The starting design is a nanobody (VHH) modelled against a DRBM domain-containing protein from Suillineae. It lies across the target's strands and a neighbouring helix, using all three CDR loops and part of its framework. The structures and every change in binding described here come from prediction, and none has been measured.

Target sequence, which may be one domain of the protein: MLIFSLIDQRMQLNNYLQRRFRSTRDVQLVESATGPAHAQWWTVVVFFRHIEYGRGVGLTKSSATELACQMALQALMQPGAGH

Starting nanobody: QVQLVESGGGLVQAGGSLRLSCAASGFTASVSLRAWFRRAPGKEREFVAYIYSQYPIAEYTDSVKGRFTISRDHAKNTVSLQMNSLRPEDTAVYYCAKGDLNPGGLDVYWGQGTRVTVSA

This is the structural model for those sequences.
Amino acid sequence: MLIFSLIDQRMQLNNYLQRRFRSTRDVQLVESATGPAHAQWWTVVVFFRHIEYGRGVGLTKSSATELACQMALQALMQPGAGH
Amino acid sequence: QVQLVESGGGLVQAGGSLRLSCAASGFTASVSLRAWFRRAPGKEREFVAYIYSQYPIAEYTDSVKGRFTISRDHAKNTVSLQMNSLRPEDTAVYYCAKGDLNPGGLDVYWGQGTRVTVSA
């Protein structure tokens, strides 16, 4: 069972990419929000080498970012990911 | 057609408890977020709590931590908010919401609201 924590997920993704691919410069986060200023919903999409590896949603940019990075890390840890 | 129906609002004395429910009908995306917002008289709608449908992750606004608990029931497609140790400042119309993250973007749905009044 995975224990979900939305702390330091962006850092863990970066550390993994540096370790496995020797590159963190190929990662891009695309952030967007919808809704009025007091009720915004954030979406973050993580690309590595122009391929989407994760996306997250949250009621803050930070929580959406952490979820997106956690999803991307899990996907990039699969064999063959990240060519 | 996603529809959300809130229930469980009412009048309660300070220190009391209420349980709100939000039933959703229709499609559920692979990444989905269920939330409660509230609007107090004269104020903007504010976040209260949210939970992901697919992950055991919930978050709360600071003023309700330790008093409110959000939970989900997958079989009934229902999300609940257990509100304990209620205070007069919790008086508001409570809205449930659902955010569905699809390949084409985020779709957000809102309920009609249920009124909670906490008397001193």

Residues are numbered sequentially along each chain, without an antibody numbering scheme. The target's W41, on a strand, is surrounded by the nanobody's L33, F37, A97, L106, V108 and W110. CDR3 also covers the target's strand from R55 to V57, while CDR2 reaches the target's loop residue L59, its helix residues S63, L67 and M71, and F4 and L6 near its N-terminus. Each design below makes one mutation in the template, meaning the best design so far.

What happens with Y50->R, in CDR2? Computed binding goes down sharply. The original tyrosine rests against the target's L59 and hydrogen bonds to its S63. With arginine, the nanobody cannot be placed reliably, so there are no new contacts to compare. A long, positively charged side chain may be hard to accommodate beside that leucine.

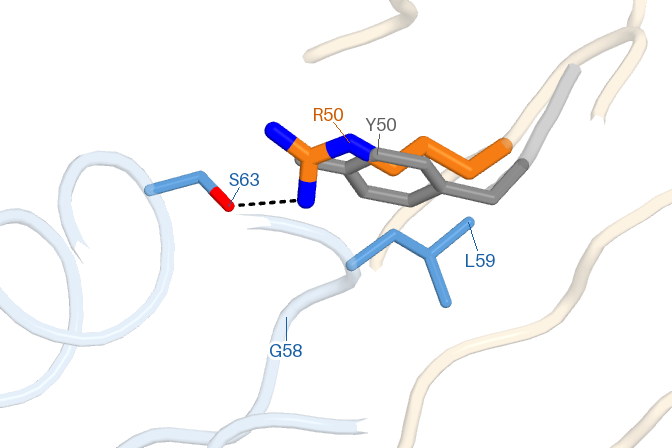
Y50->R near the target's G58, L59 and S63, with the old side chain in gray, the new one in orange and the target's residues in blue. Throughout, dashed lines are the polar contacts of just the one model drawn; the text follows the consensus of the predictions, so the two can differ.

How does the opposite charge fare, in Y50->D? This design scores above the start and becomes the template. Aspartate still touches the target's L59. It gives up the hydrogen bond to the target's S63, but the nanobody's E59 forms one instead, and the nanobody's F37 loses contact with the target's W41. The shorter side chain may let CDR2 settle more comfortably while staying against L59.

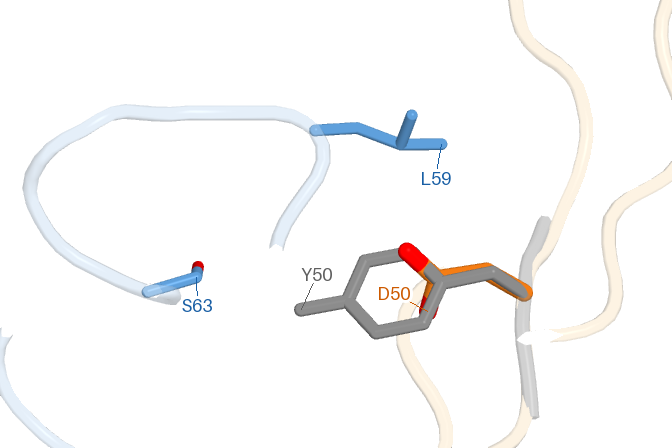
Y50->D beside the target's L59 and S63.

What does A97->M do at the base of CDR3? It scores far below the template. Alanine sits directly against the target's W41, and the methionine design yields no trustworthy arrangement of the complex. The likely reason is space: a methyl group fits among the residues around the tryptophan ring, where a longer chain would crowd them.

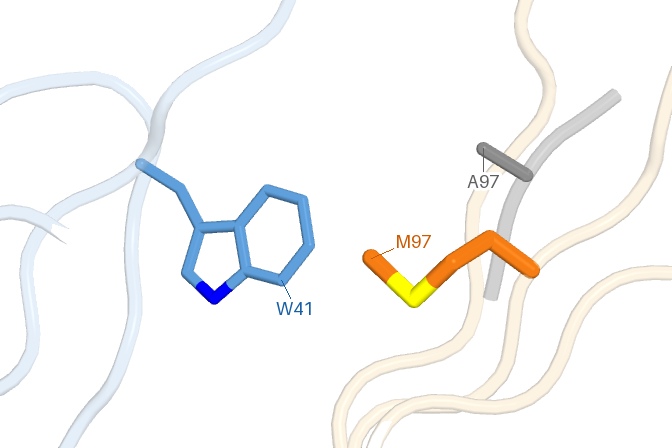
A97->M beside the target's W41.

Does P56->A, in CDR2, change the prediction? Yes, computed binding goes down. Proline leans on the target's F4, whereas alanine makes no lasting contact with the target. Proline rings often pair well with aromatic rings and also restrict the backbone, so the mutation may cost both a contact and some of the loop's shape.

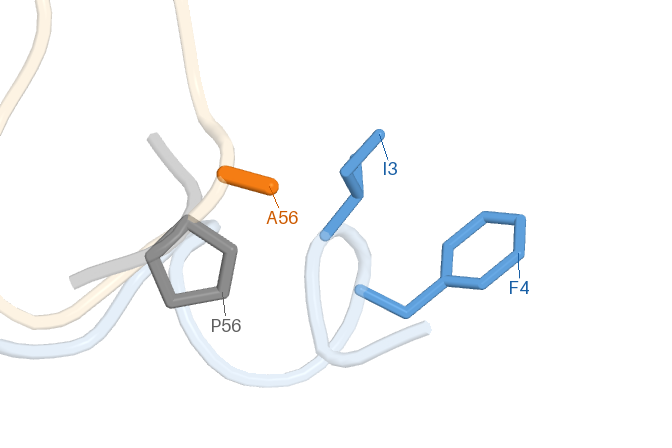
P56->A with the target's I3 and F4.

What comes of L33->M, an exchange of hydrophobic residues in CDR1? The design scores below the template. Methionine meets the same target residues as leucine: W41, V57, G58 and L59. Nearby, the nanobody's V31 gains the target's R55 and G56, and its F37 trades the target's A39 for W41. These contacts do not explain the drop, though branched leucine may fit the site more snugly than flexible methionine.

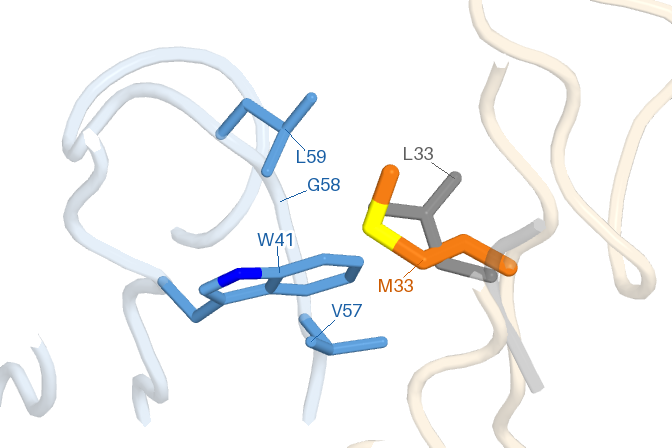
L33->M among the target's W41, V57, G58 and L59.

How does Y55->W, in CDR2, compare? Computed binding goes up, and the template now carries D50 and W55. Both aromatic residues lie on L67 and M71 of the target's helix, and tryptophan's broader ring plausibly covers this hydrophobic patch more fully. The nanobody's A35 also comes into contact with the target's W41, suggesting a small adjustment across the interface.

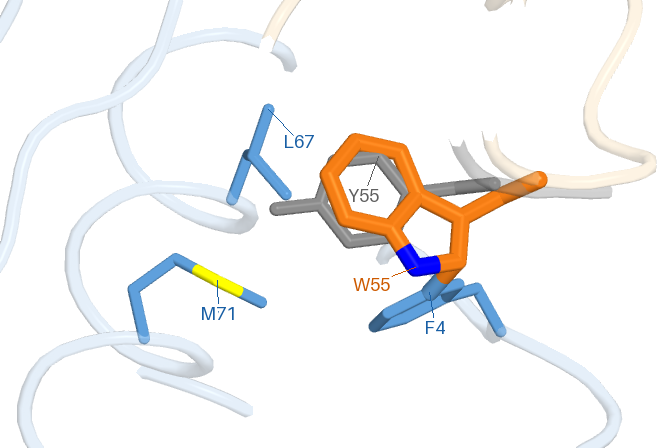
Y55->W with the target's F4, L67 and M71.

What is the effect of P103->A, in CDR3? The design falls far below the template. P103 has a backbone hydrogen bond with the target's R55, which alanine only grazes. The nanobody's Y52 loses both its packing and its hydrogen bond at the target's V57, bonding to the target's S63 instead, and the nanobody's A35 leaves the target's W41. New contacts from the nanobody's W55 and W110, to the target's Q70 and W41 respectively, do not compensate. Proline probably holds CDR3 in a shape that helps seat the other loops.

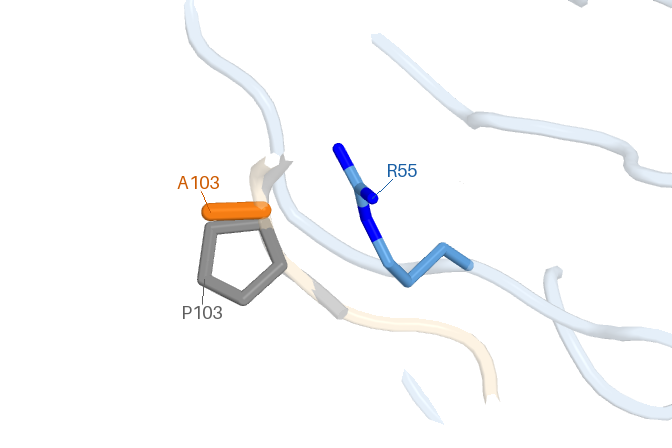
P103->A beside the target's R55.

Where does K98->L, which removes a charge from CDR3, rank? It scores below the template. Lysine and leucine each only brush the target's W41, so direct contact says little about why. Elsewhere, the nanobody's Y52 again lets go of the target's V57, its A35 parts from the target's W41, and its W55 reaches the target's Q70. The lysine may matter indirectly, by supporting the loop's conformation.

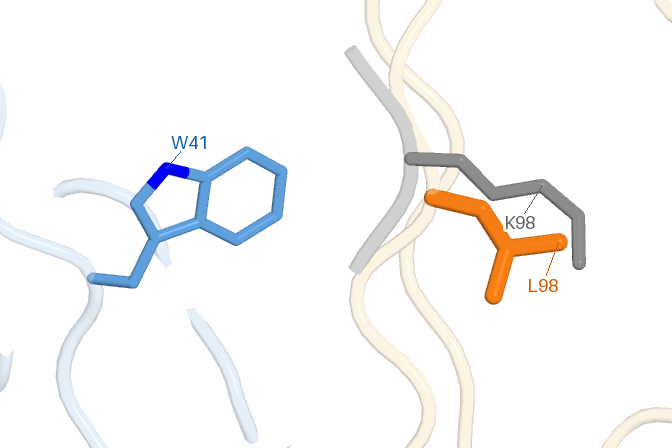
K98->L near the target's W41.

What follows from D50->G, in CDR2? Computed binding drops a long way. Aspartate lies against the target's L59, while glycine has no steady partner. The nanobody's F37 also loses L59, its A35 loses the target's W41, and its Y52 loses the hydrogen bond to the target's V57, although the nanobody picks up contacts with the target's G58 and W41 through Y52 and W110. Since aspartate outranks tyrosine, arginine and glycine, the position seems to suit a compact side chain that still reaches L59. These designs do not separate the role of charge from that of size.

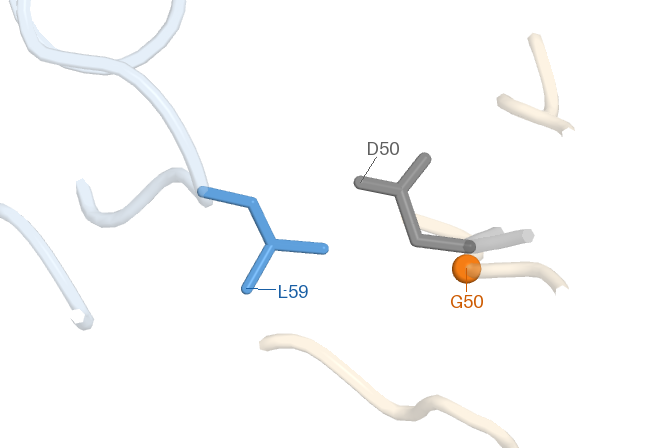
D50->G beside the target's L59.

What about V31->I, which adds one carbon in CDR1? This design scores above the template and replaces it, so I31 is carried forward with D50 and W55. Valine only skims the target's V57 and L67, whereas isoleucine settles against its M71. The extra reach appears to extend the hydrophobic cover of the helix on which the nanobody's W55 already rests.

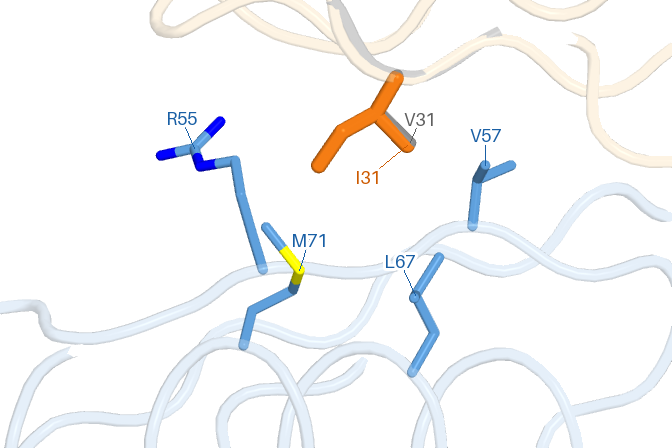
V31->I with the target's R55, V57, L67 and M71.

Does E59->G, in CDR2, make a difference? Computed binding stays about the same, and the template keeps E59. Although this glutamate hydrogen bonds to the target's S63 in an earlier design, in the current template it scarcely reaches that serine. Glycine makes no consistent contact, but there seems to be little to lose.

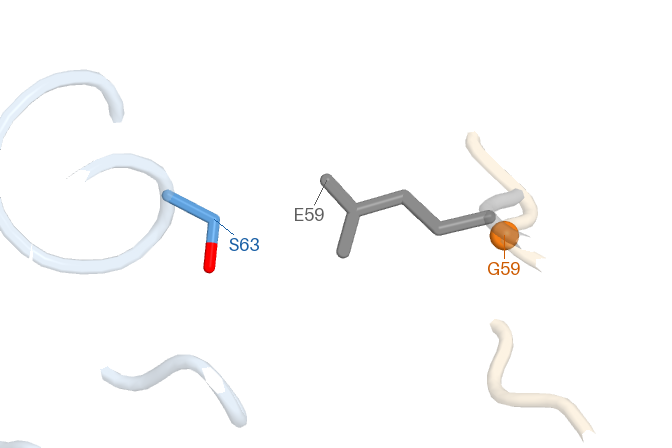
E59->G near the target's S63.

How does an aromatic ring do in CDR2, with I57->F? Computed binding goes down. Isoleucine lies along the target's F4, S5 and L6. Phenylalanine keeps L6 and reaches the target's I3, but gives up F4 and S5. This N-terminal stretch may fit around a branched aliphatic side chain better than around a large, flat ring.

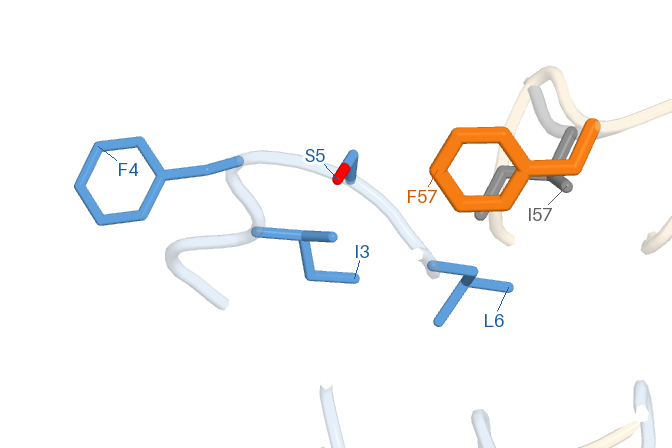
I57->F alongside the target's I3, F4, S5 and L6.

What if W55->Y restores the CDR2 tyrosine, now that I31 is present? The design scores below the template. Tryptophan spans the target's L67 and M71, but tyrosine here touches only L67, and the nanobody's A35 loses the target's W41. Tryptophan thus outranks tyrosine with either valine or isoleucine at position 31, supporting the idea that the helix patch suits the larger ring.

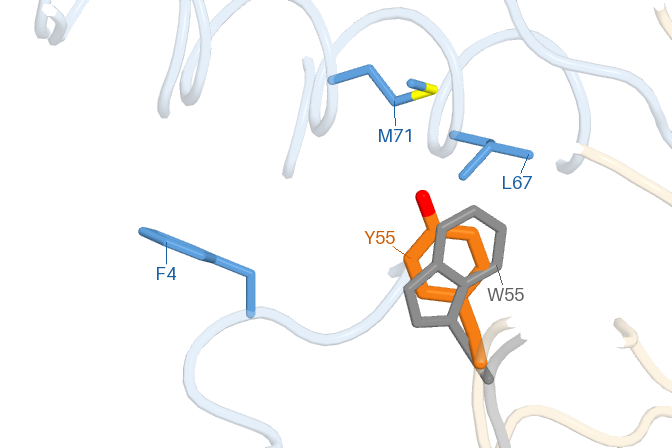
W55->Y with the target's F4, L67 and M71.

What does L33->D bring to CDR1? Computed binding goes down steeply. Leucine nestles among the target's W41, V57, G58 and L59, and aspartate replaces all that packing with a hydrogen bond to W41. The nanobody's Y52 and P103 lose their hydrogen bonds to the target's strand, its W55 shifts from the target's M71 to L6 and Q70, and its I31 picks up the target's R55. Burying a charge in this largely nonpolar site probably costs much more than the new bond returns.

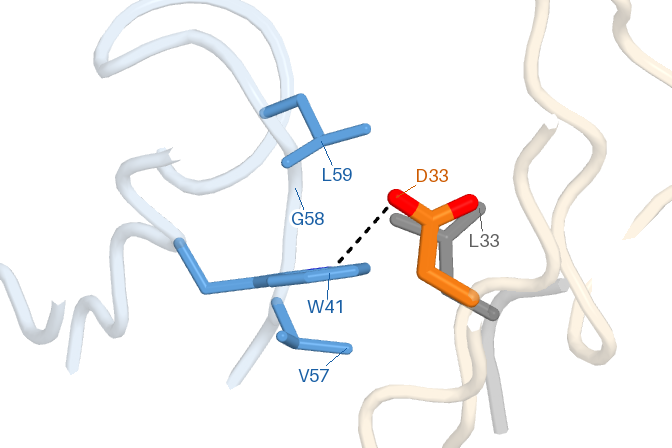
L33->D among the target's W41, V57, G58 and L59.

How does N102->Y, in CDR3, turn out? It lands far below the template. The backbone hydrogen bond to the target's R55 is present with either residue, so the local contact does not account for the result. The losses lie farther away, where the nanobody's A35, W55 and I57 separate from the target's W41, M71 and F4, respectively. Tyrosine may alter the loop enough to shift how the whole nanobody sits.

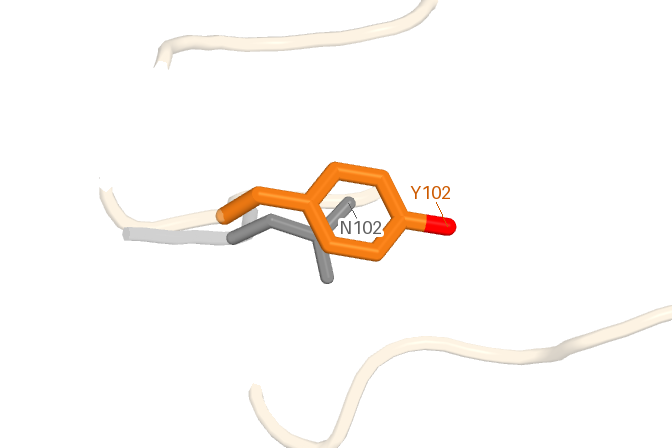
N102->Y, with no target residue close enough to be drawn.

What is the result of L101->G, also in CDR3? The design scores far below the template. Leucine covers the target's strand residues T43, R55, G56 and V57, and with glycine no dependable binding position emerges. Removing the side chain presumably uncovers this surface and loosens the loop as well.

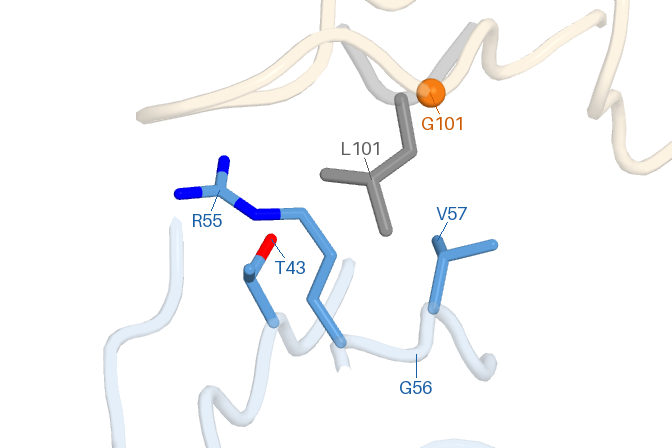
L101->G, laid onto the earlier design's pose, with the target's T43, R55, G56 and V57.

The best design of the series combines V31->I, Y50->D and Y55->W. Its computed binding is far above that of the start, and its interface is predicted with confidence.

Final nanobody: QVQLVESGGGLVQAGGSLRLSCAASGFTASISLRAWFRRAPGKEREFVADIYSQWPIAEYTDSVKGRFTISRDHAKNTVSLQMNSLRPEDTAVYYCAKGDLNPGGLDVYWGQGTRVTVSA

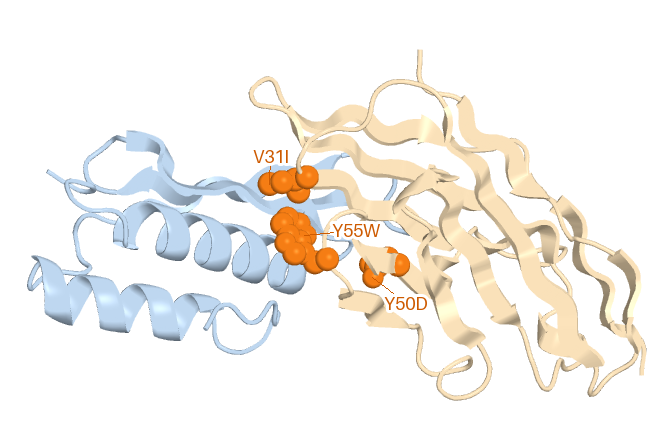
The whole final complex, with the target in pale blue, the nanobody in pale orange and the side chains that differ from the start as orange spheres.

Against this target, the predictions favor closely fitted hydrophobic cover of the strands around W41 and V57. The nanobody supplies it with leucines at 33 and 101 and a small alanine at 97, backed by A35, L106 and V108, which are not varied here. On the target's helix, L67 and M71 suit a broad tryptophan at nanobody position 55, with isoleucine at 31 also reaching M71. The target's L59 is best served by a compact aspartate at nanobody position 50, and its N-terminal stretch by isoleucine at 57.

The predictions also favor keeping the hydrogen bonds from the nanobody's Y52 to the backbone of the target's V57, and from the backbone of its N102 and P103 to the target's R55. The nanobody's P56, K98, N102 and P103 each outrank the replacement tried, perhaps because they shape the loops, while its E59 tolerates glycine. The changes most strongly disfavored in the nanobody are aspartate at 33, arginine at 50, added bulk at 97 or 102, loss of the proline at 103, and glycine at 50 or 101.